An arginine on a β-strand is the landmark of this site on mannose-6-phosphate isomerase, with a methionine and valines nearby and acidic residues around the edges. The binder is a nanobody, and numbering runs sequentially along each chain rather than by an antibody scheme. Structures and outcomes here are all computed, not measured, with each effect judged from a predicted interface.

Target: MKRNHLLTTGALCLALAAASCCRQAPAPQAKASAEPVSLKDHGAEPTVLNIESHTLANENFRTALWTGSNLQVTLMAIPAGGDVGLEQHHDIDQFLRVEEGTARVMMGDSEDNLDFVREVSDDYAILVPAGKWHNIVNTGDKPLKIYSIYAPAEHPHGTVHKTRQEAMEAEHHH

Starting nanobody: QVQLQESGGGLVQAGGSLRLSCAASGSIISDNIMGWYRQAPGKQREFVAISYKTSIDYAGSVKGRFTISRDNAKNTVYLQMNSLEPEDTAVYYCNVYKGGVDYWGQGTQVTVSA

A model of the two together, with the target as the first chain:
Amino acid sequence: MKRNHLLTTGALCLALAAASCCRQAPAPQAKASAEPVSLKDHGAEPTVLNIESHTLANENFRTALWTGSNLQVTLMAIPAGGDVGLEQHHDIDQFLRVEEGTARVMMGDSEDNLDFVREVSDDYAILVPAGKWHNIVNTGDKPLKIYSIYAPAEHPHGTVHKTRQEAMEAEHHH
Amino acid sequence: QVQLQESGGGLVQAGGSLRLSCAASGSIISDNIMGWYRQAPGKQREFVAISYKTSIDYAGSVKGRFTISRDNAKNTVYLQMNSLEPEDTAVYYCNVYKGGVDYWGQGTQVTVSA
Repeated sequence: MKRNHLLTTGALCLALAAASCCRQAPAPQAKASAEPVSLKDHGAEPTVLNIESHTLANENFRTALWTGSNLQVTLMAIPAGGDVGLEQHHDIDQFLRVEEGTARVMMGDSEDNLDFVREVSDDYAILVPAGKWHNIVNTGDKPLKIYSIYAPAEHPHGTVHKTRQEAMEAEHHH
Repeated sequence: QVQLQESGGGLVQAGGSLRLSCAASGSIISDNIMGWYRQAPGKQREFVAISYKTSIDYAGSVKGRFTISRDNAKNTVYLQMNSLEPEDTAVYYCNVYKGGVDYWGQGTQVTVSA
């Protein structure tokens, strides 16, 4: 003897409306392993980490991730409409890699003649020779996520700049 | 104040050609990085072409078919689009980068029919 009430199917009409919002973008990261991130400067300790996960998780303009005797790894997040800042490092080569976003890379022998111009996106490497004037401008509408390697180190151990303003003020006071 | 006005968009059959123009005011284009970008419905804006002095770069999907050029006397940048494909259908935006700021035009529609 079964006699449970049944509710009339008014909810079925809502199910049809919900079906129209199923954009079938397949789940793009179904296989991606979620590794915990630790956004601290690990110093010169032996370290193994997923650089993409750390770069994507960083929301600071600059976060030092690893600082050793001969190189430094930093993470950067550049907001839409922002840039790294026009700069030159006299005795430092710099490597950058885009993990997410698009950017305009500009380099040159003087600050008023950046005649090497390229557009890059994720997975592009950017190599900046010592003494080369350069800037990297976010051309997308999302944060630009990059990691950078200075050889040798540019910033103090444990450097965090939450904003571009903080980074510029830190350089201004030296 | 920099202002950019695109023109030359329209409807064209596949294999056809169009030339886009971007007239600039409030900035000298010869002194600045100029570019073209495009946005199809439901997609993010994508890079097409960029020019500064002797440096010119193109997106891989348009290389060999599109040519960016300038007329400094008219303060105008162009995009010559040849061998157009339906996948080139988008709103095309002119861009100038000056003084650390990107300026954008309102865009011009290009529609390529099969």

That arginine is the target's R104. At the start, the binder's CDR3 meets it with a salt bridge from D102, a hydrogen bond from N95 and packing from Y97. I33 in CDR1 and I50 in CDR2 lie against both R104 and the target's V117, while the rest of CDR2 follows target residues N113 to R118. Framework residues Y37 and F47 touch the target's E119, and R45 bonds to its backbone at T139. Each mutant is compared with the working design, the best so far, and edits always name binder residues.

The first mutant, Y52V/D57N, is predicted to bind far worse. Y52 had covered the target's L114, D115 and V117, and D57 had rested against R118. Valine shortens the first side chain and asparagine removes the second's charge, but the mutant has no reliable pose to show which matters.

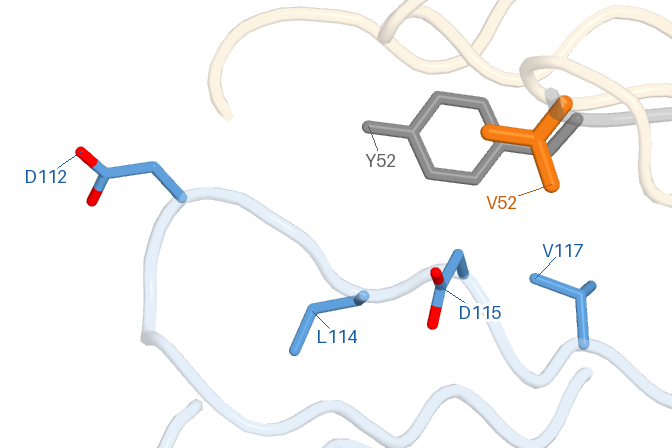
Y52V beside target residues D112, L114, D115 and V117, with the old side chain gray, the new one orange and the target blue. The close-ups each come from a single predicted structure, whose polar contacts are dashed; a bond that most other predictions lack is treated as absent in the text.

Y52S/S55N scores above the starting design. S52 gives up L114 but hydrogen-bonds to the target's D115 backbone. N55 keeps serine's bonds to R118 and the V117 backbone, and adds packing on V117. The binder's T54 and Y97 gain bonds to D115 and N135 respectively, while K53 loses its bond to N113. A small residue at 52 may let CDR2 settle closer to the target's main chain. This becomes the working design.

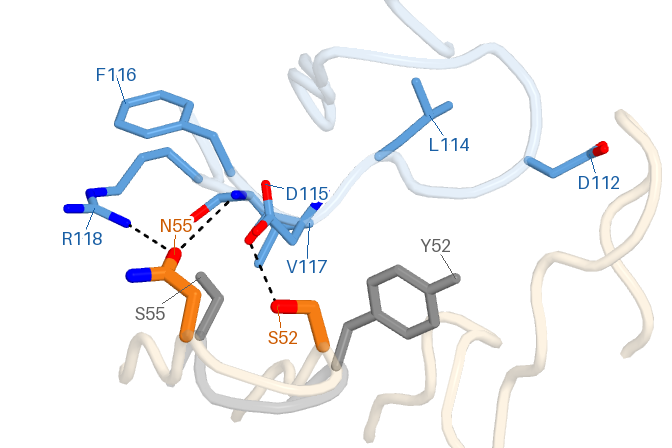
Y52S/S55N with target residues D112 and L114 to R118.

With D31N/M34A/G100S, predicted binding is stronger, and all three edits are kept. Position 31 grazes the target's D112 before and after, 34 has no lasting contact, and 100 shifts its faint touch from D83 to L86. Removing a negative charge near D112 could help, but the contacts do not explain the gain.

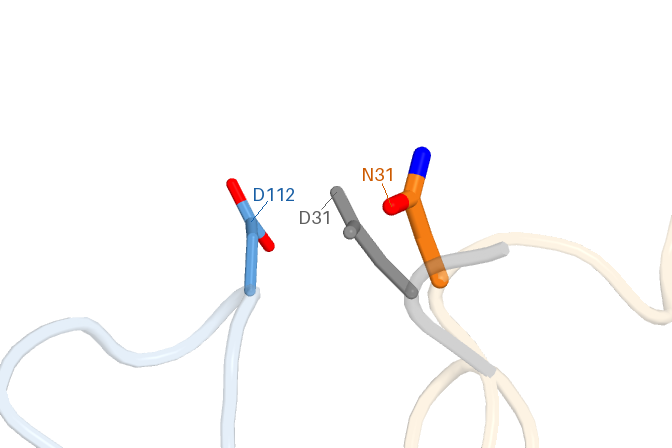
D31N near the target's D112.

S100F/D102K ranks far worse. No dependable pose emerges. S100 had only brushed the target's L86, whereas D102 supplied the salt bridge to R104. Lysine would put like charges together there, a plausible cause, though the bulky phenylalanine may contribute.

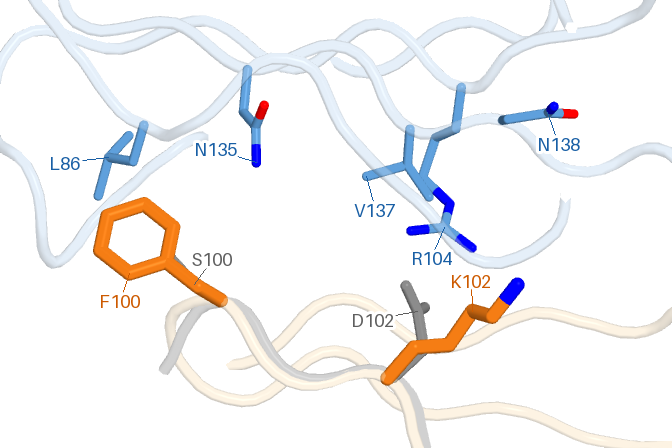
S100F/D102K laid onto the earlier pose, with target residues L86, R104, N135 and V137.

For N55L/Y97K, the predicted effect is strongly negative. The binder cannot be placed with confidence. Leucine lacks the polar group with which N55 bonded to the target's V117 backbone. Lysine replaces a ring that packed on M106 and bonded to N135, and brings positive charge near R104.

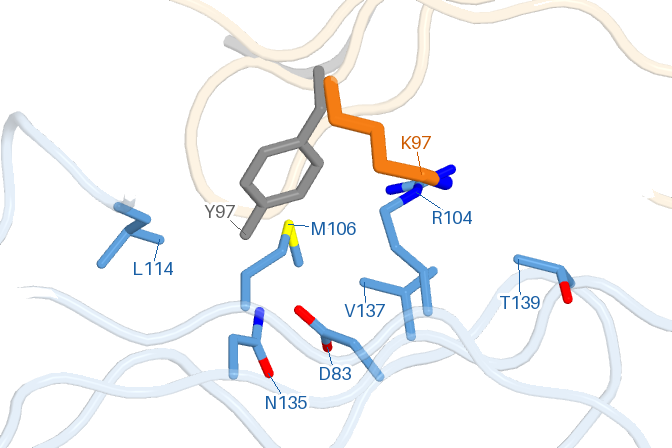
Y97K laid onto the earlier pose, with target residues including R104, M106, N135 and V137.

S52T/Y97W scores far below the working design. Its pose is uncertain, although both edits look conservative. Threonine adds a methyl where S52 meets the target's D115 backbone, and tryptophan is larger than Y97 and lacks its hydroxyl for N135. Either position may be sensitive to shape.

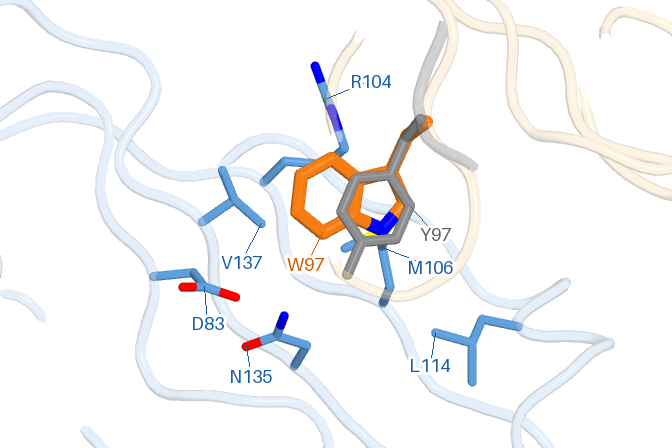
Y97W among target residues including R104, M106, N135 and V137.

Predicted binding is much weaker for D57A/Y97H/D102W. Again there is no trustworthy pose. The edits remove D57, which lay against the target's R118 and by now bonded to the E119 backbone, shrink the ring on M106, and delete the acid paired with R104. Any of these could be responsible.

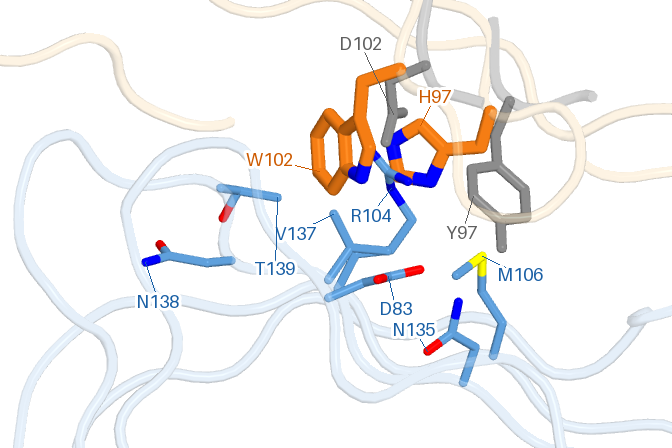
Y97H/D102W laid onto the earlier pose, with target residues including R104, M106 and N135.

K53W/T54D is predicted to bind far worse. Both original residues only skimmed the target's D115, so lost contacts hardly explain why no clear pose forms. Trading a positive charge for a negative one beside D112 and D115 may cause repulsion, or tryptophan may crowd the loop.

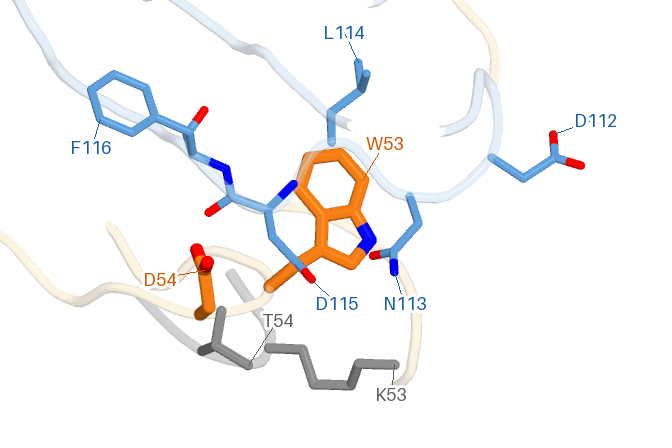
K53W/T54D laid onto the earlier pose, with target residues D112 to F116.

The effect predicted for N31F/S52D/D57Y is large and negative. The pose is unresolved. Aspartate at 52 would face the target's acidic D115, where serine made a backbone bond. Tyrosine takes away the acid beside R118, and phenylalanine adds bulk near D112.

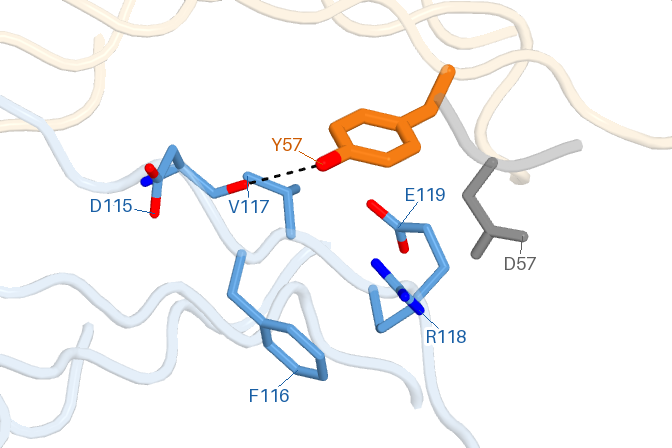
D57Y with target residues D115 to E119.

I33L/T54N ranks worse than the working design. N54 turns a faint touch on the target's D115 into packing and a hydrogen bond. However, L33 keeps only M106 where isoleucine also reached V117, and the binder's N55 loses its bond to the V117 backbone. The gain at D115 apparently fails to cover the losses at V117.

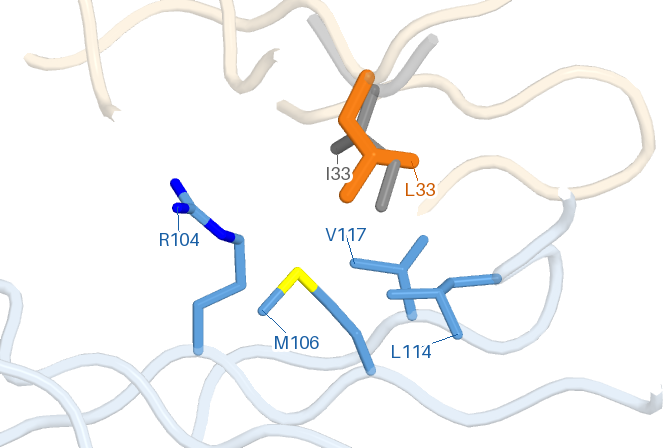
I33L with target residues R104, M106, L114 and V117.

I50G/D57I scores far lower. No convincing pose remains. Glycine removes the side chain that lay against the target's R104 and V117, probably leaving a gap, and isoleucine puts a nonpolar group where D57 met R118.

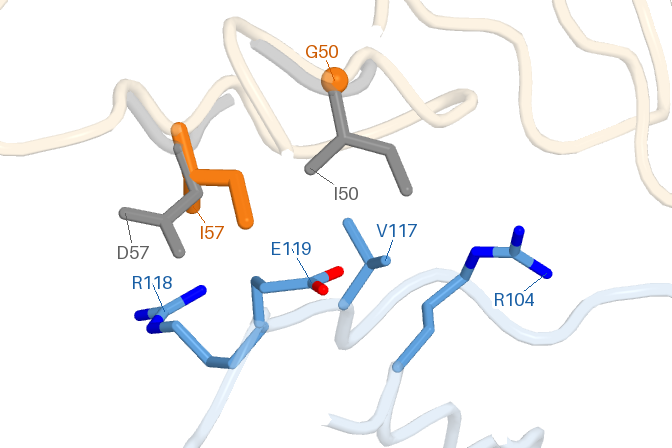
I50G/D57I laid onto the earlier pose, with target residues R104, V117, R118 and E119.

With S100W/D102W, predicted binding is far weaker. The complex has no settled arrangement. One tryptophan replaces a serine at the fringe of the target's L86, and the other replaces the salt bridge to R104. Added aromatic surface seems a poor substitute for that charge pair.

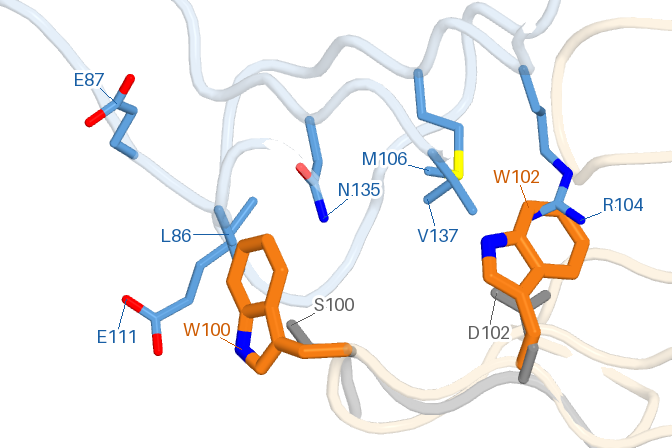
S100W/D102W laid onto the earlier pose, with target residues including L86, R104 and V137.

N31H/I33E also ranks much worse. Its placement is unreliable. N31 was only just in reach of the target's D112, but I33 sat on M106 and V117. Pressing a charge against these nonpolar side chains is the likelier problem.

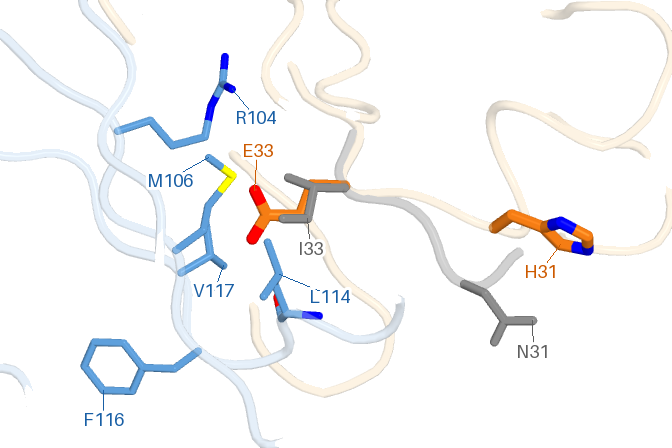
N31H/I33E laid onto the earlier pose, with target residues including R104, M106 and V117.

N31S/I50V is predicted to bind better and becomes the working design. S31 no longer has a steady contact with the target, and V50 keeps V117 while letting go of R104. Fewer contacts do not explain an improvement, though valine may leave the arginine more room.

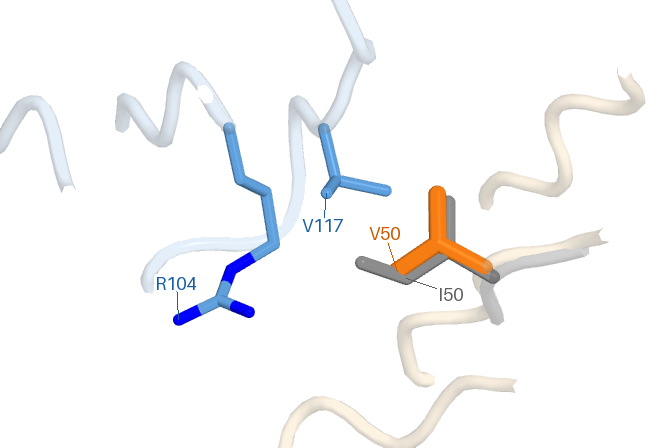
I50V with target residues R104 and V117.

N55T/D102S scores far below this new working design. In the latter, N55 lies on the target's D115 and bonds to R118. T55 bonds instead to the backbone of D115 and V117. S102 merely brushes V137, and the salt bridge is gone. The binder's I33, Y37 and V50 pick up contacts with R104 as Y97 loses its own, which suggests that neutral contacts do not readily replace the charge, though losing R118 may also count.

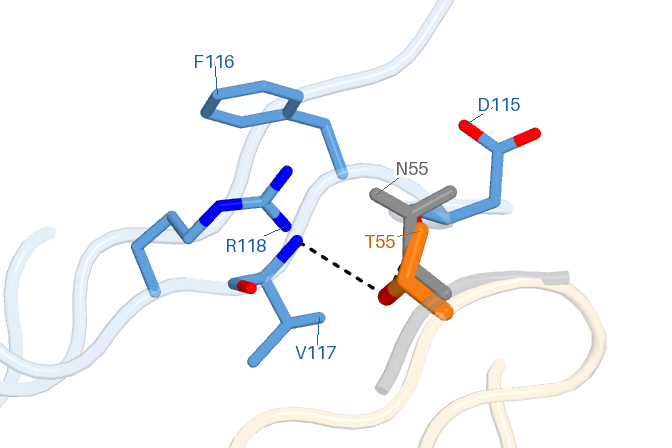
N55T with target residues D115 to R118.

I33S/S52A/N55D ranks about level, so the working design stays. S33 gives up firm packing on the target's M106 and V117, and A52 trades its hydrogen bond for packing on V117. Meanwhile D55 forms a salt bridge with R118 and fits along D115 to V117 with backbone hydrogen bonds, and the binder's N32 reaches L114. Gains and losses plausibly cancel.

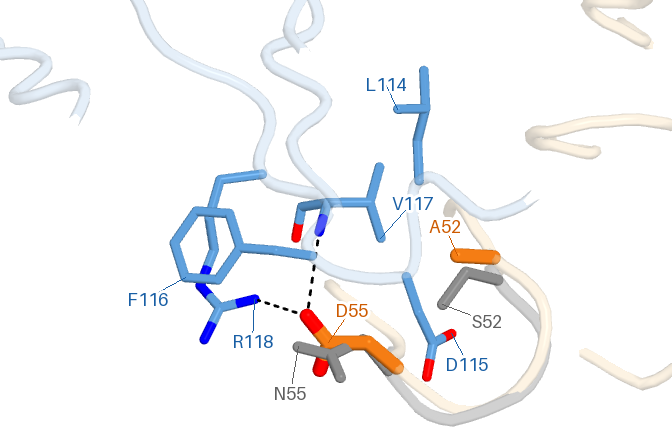
S52A/N55D with target residues L114 to R118.

For S51I/N55R, the predicted effect is negative. I51 loses serine's light touch on the target's V117. R55 lies on F116, giving up D115 and the bond to R118, perhaps because the two arginines repel. The binder's D57 gains a salt bridge to R118, but Y37 loses its packing on E119.

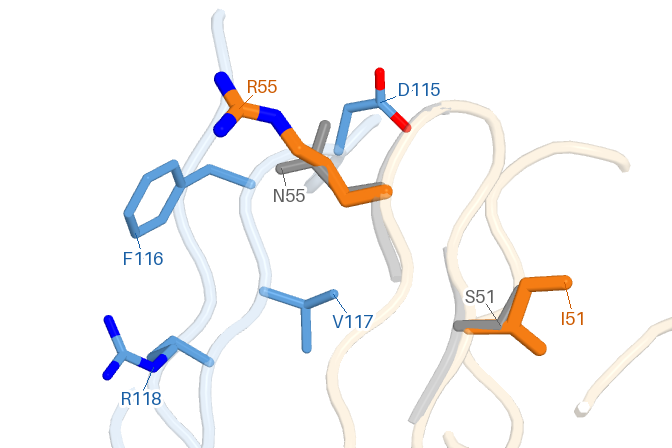
S51I/N55R with target residues D115 to R118.

The best design overall is therefore the one reached with N31S/I50V. It carries D31S/M34A/I50V/Y52S/S55N/G100S relative to the start, is predicted to bind far better, and has a confidently modelled interface.

Final nanobody: QVQLQESGGGLVQAGGSLRLSCAASGSIISSNIAGWYRQAPGKQREFVAVSSKTNIDYAGSVKGRFTISRDNAKNTVYLQMNSLEPEDTAVYYCNVYKGSVDYWGQGTQVTVSA

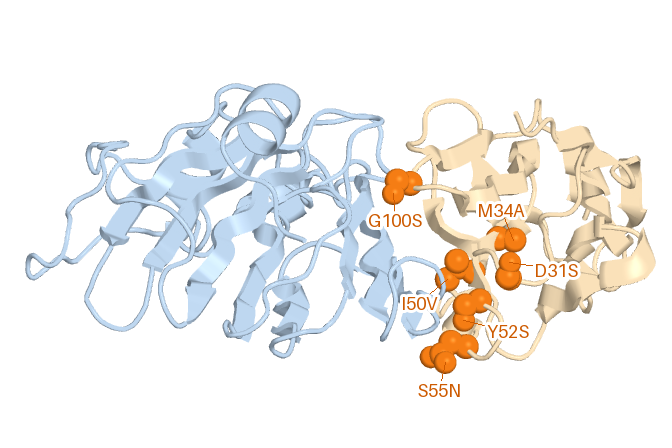
The final complex, with the target pale blue, the binder pale orange and side chains that differ from the start as orange spheres.

No edit was tested alone, so what the predictions favor is inferred from patterns. Around the target's R104, they favor aspartate at binder position 102, beside N95, and tyrosine at 97 to cover M106 and V137 and bond to N135. Every mutant that changed 97 or 102 scores far lower, as does every one that changed D57, which meets R118 and the E119 backbone.

Along the target's D115 to R118, the predictions favor a small residue at 52, serine or possibly alanine, and a compact polar one at 55 that reaches R118, asparagine or possibly aspartate. V117 suits modest nonpolar side chains, valine at 50 and isoleucine at 33, although serine at 33 is tolerated alongside other edits. Framework residues Y37, F47 and R45, never varied, complete the interface at E119 and T139. The changes to avoid are positive charge facing R104 or R118, acids at 33, 52 or 54, glycine at 50, and large aromatics at the fringe positions 31, 53 and 100.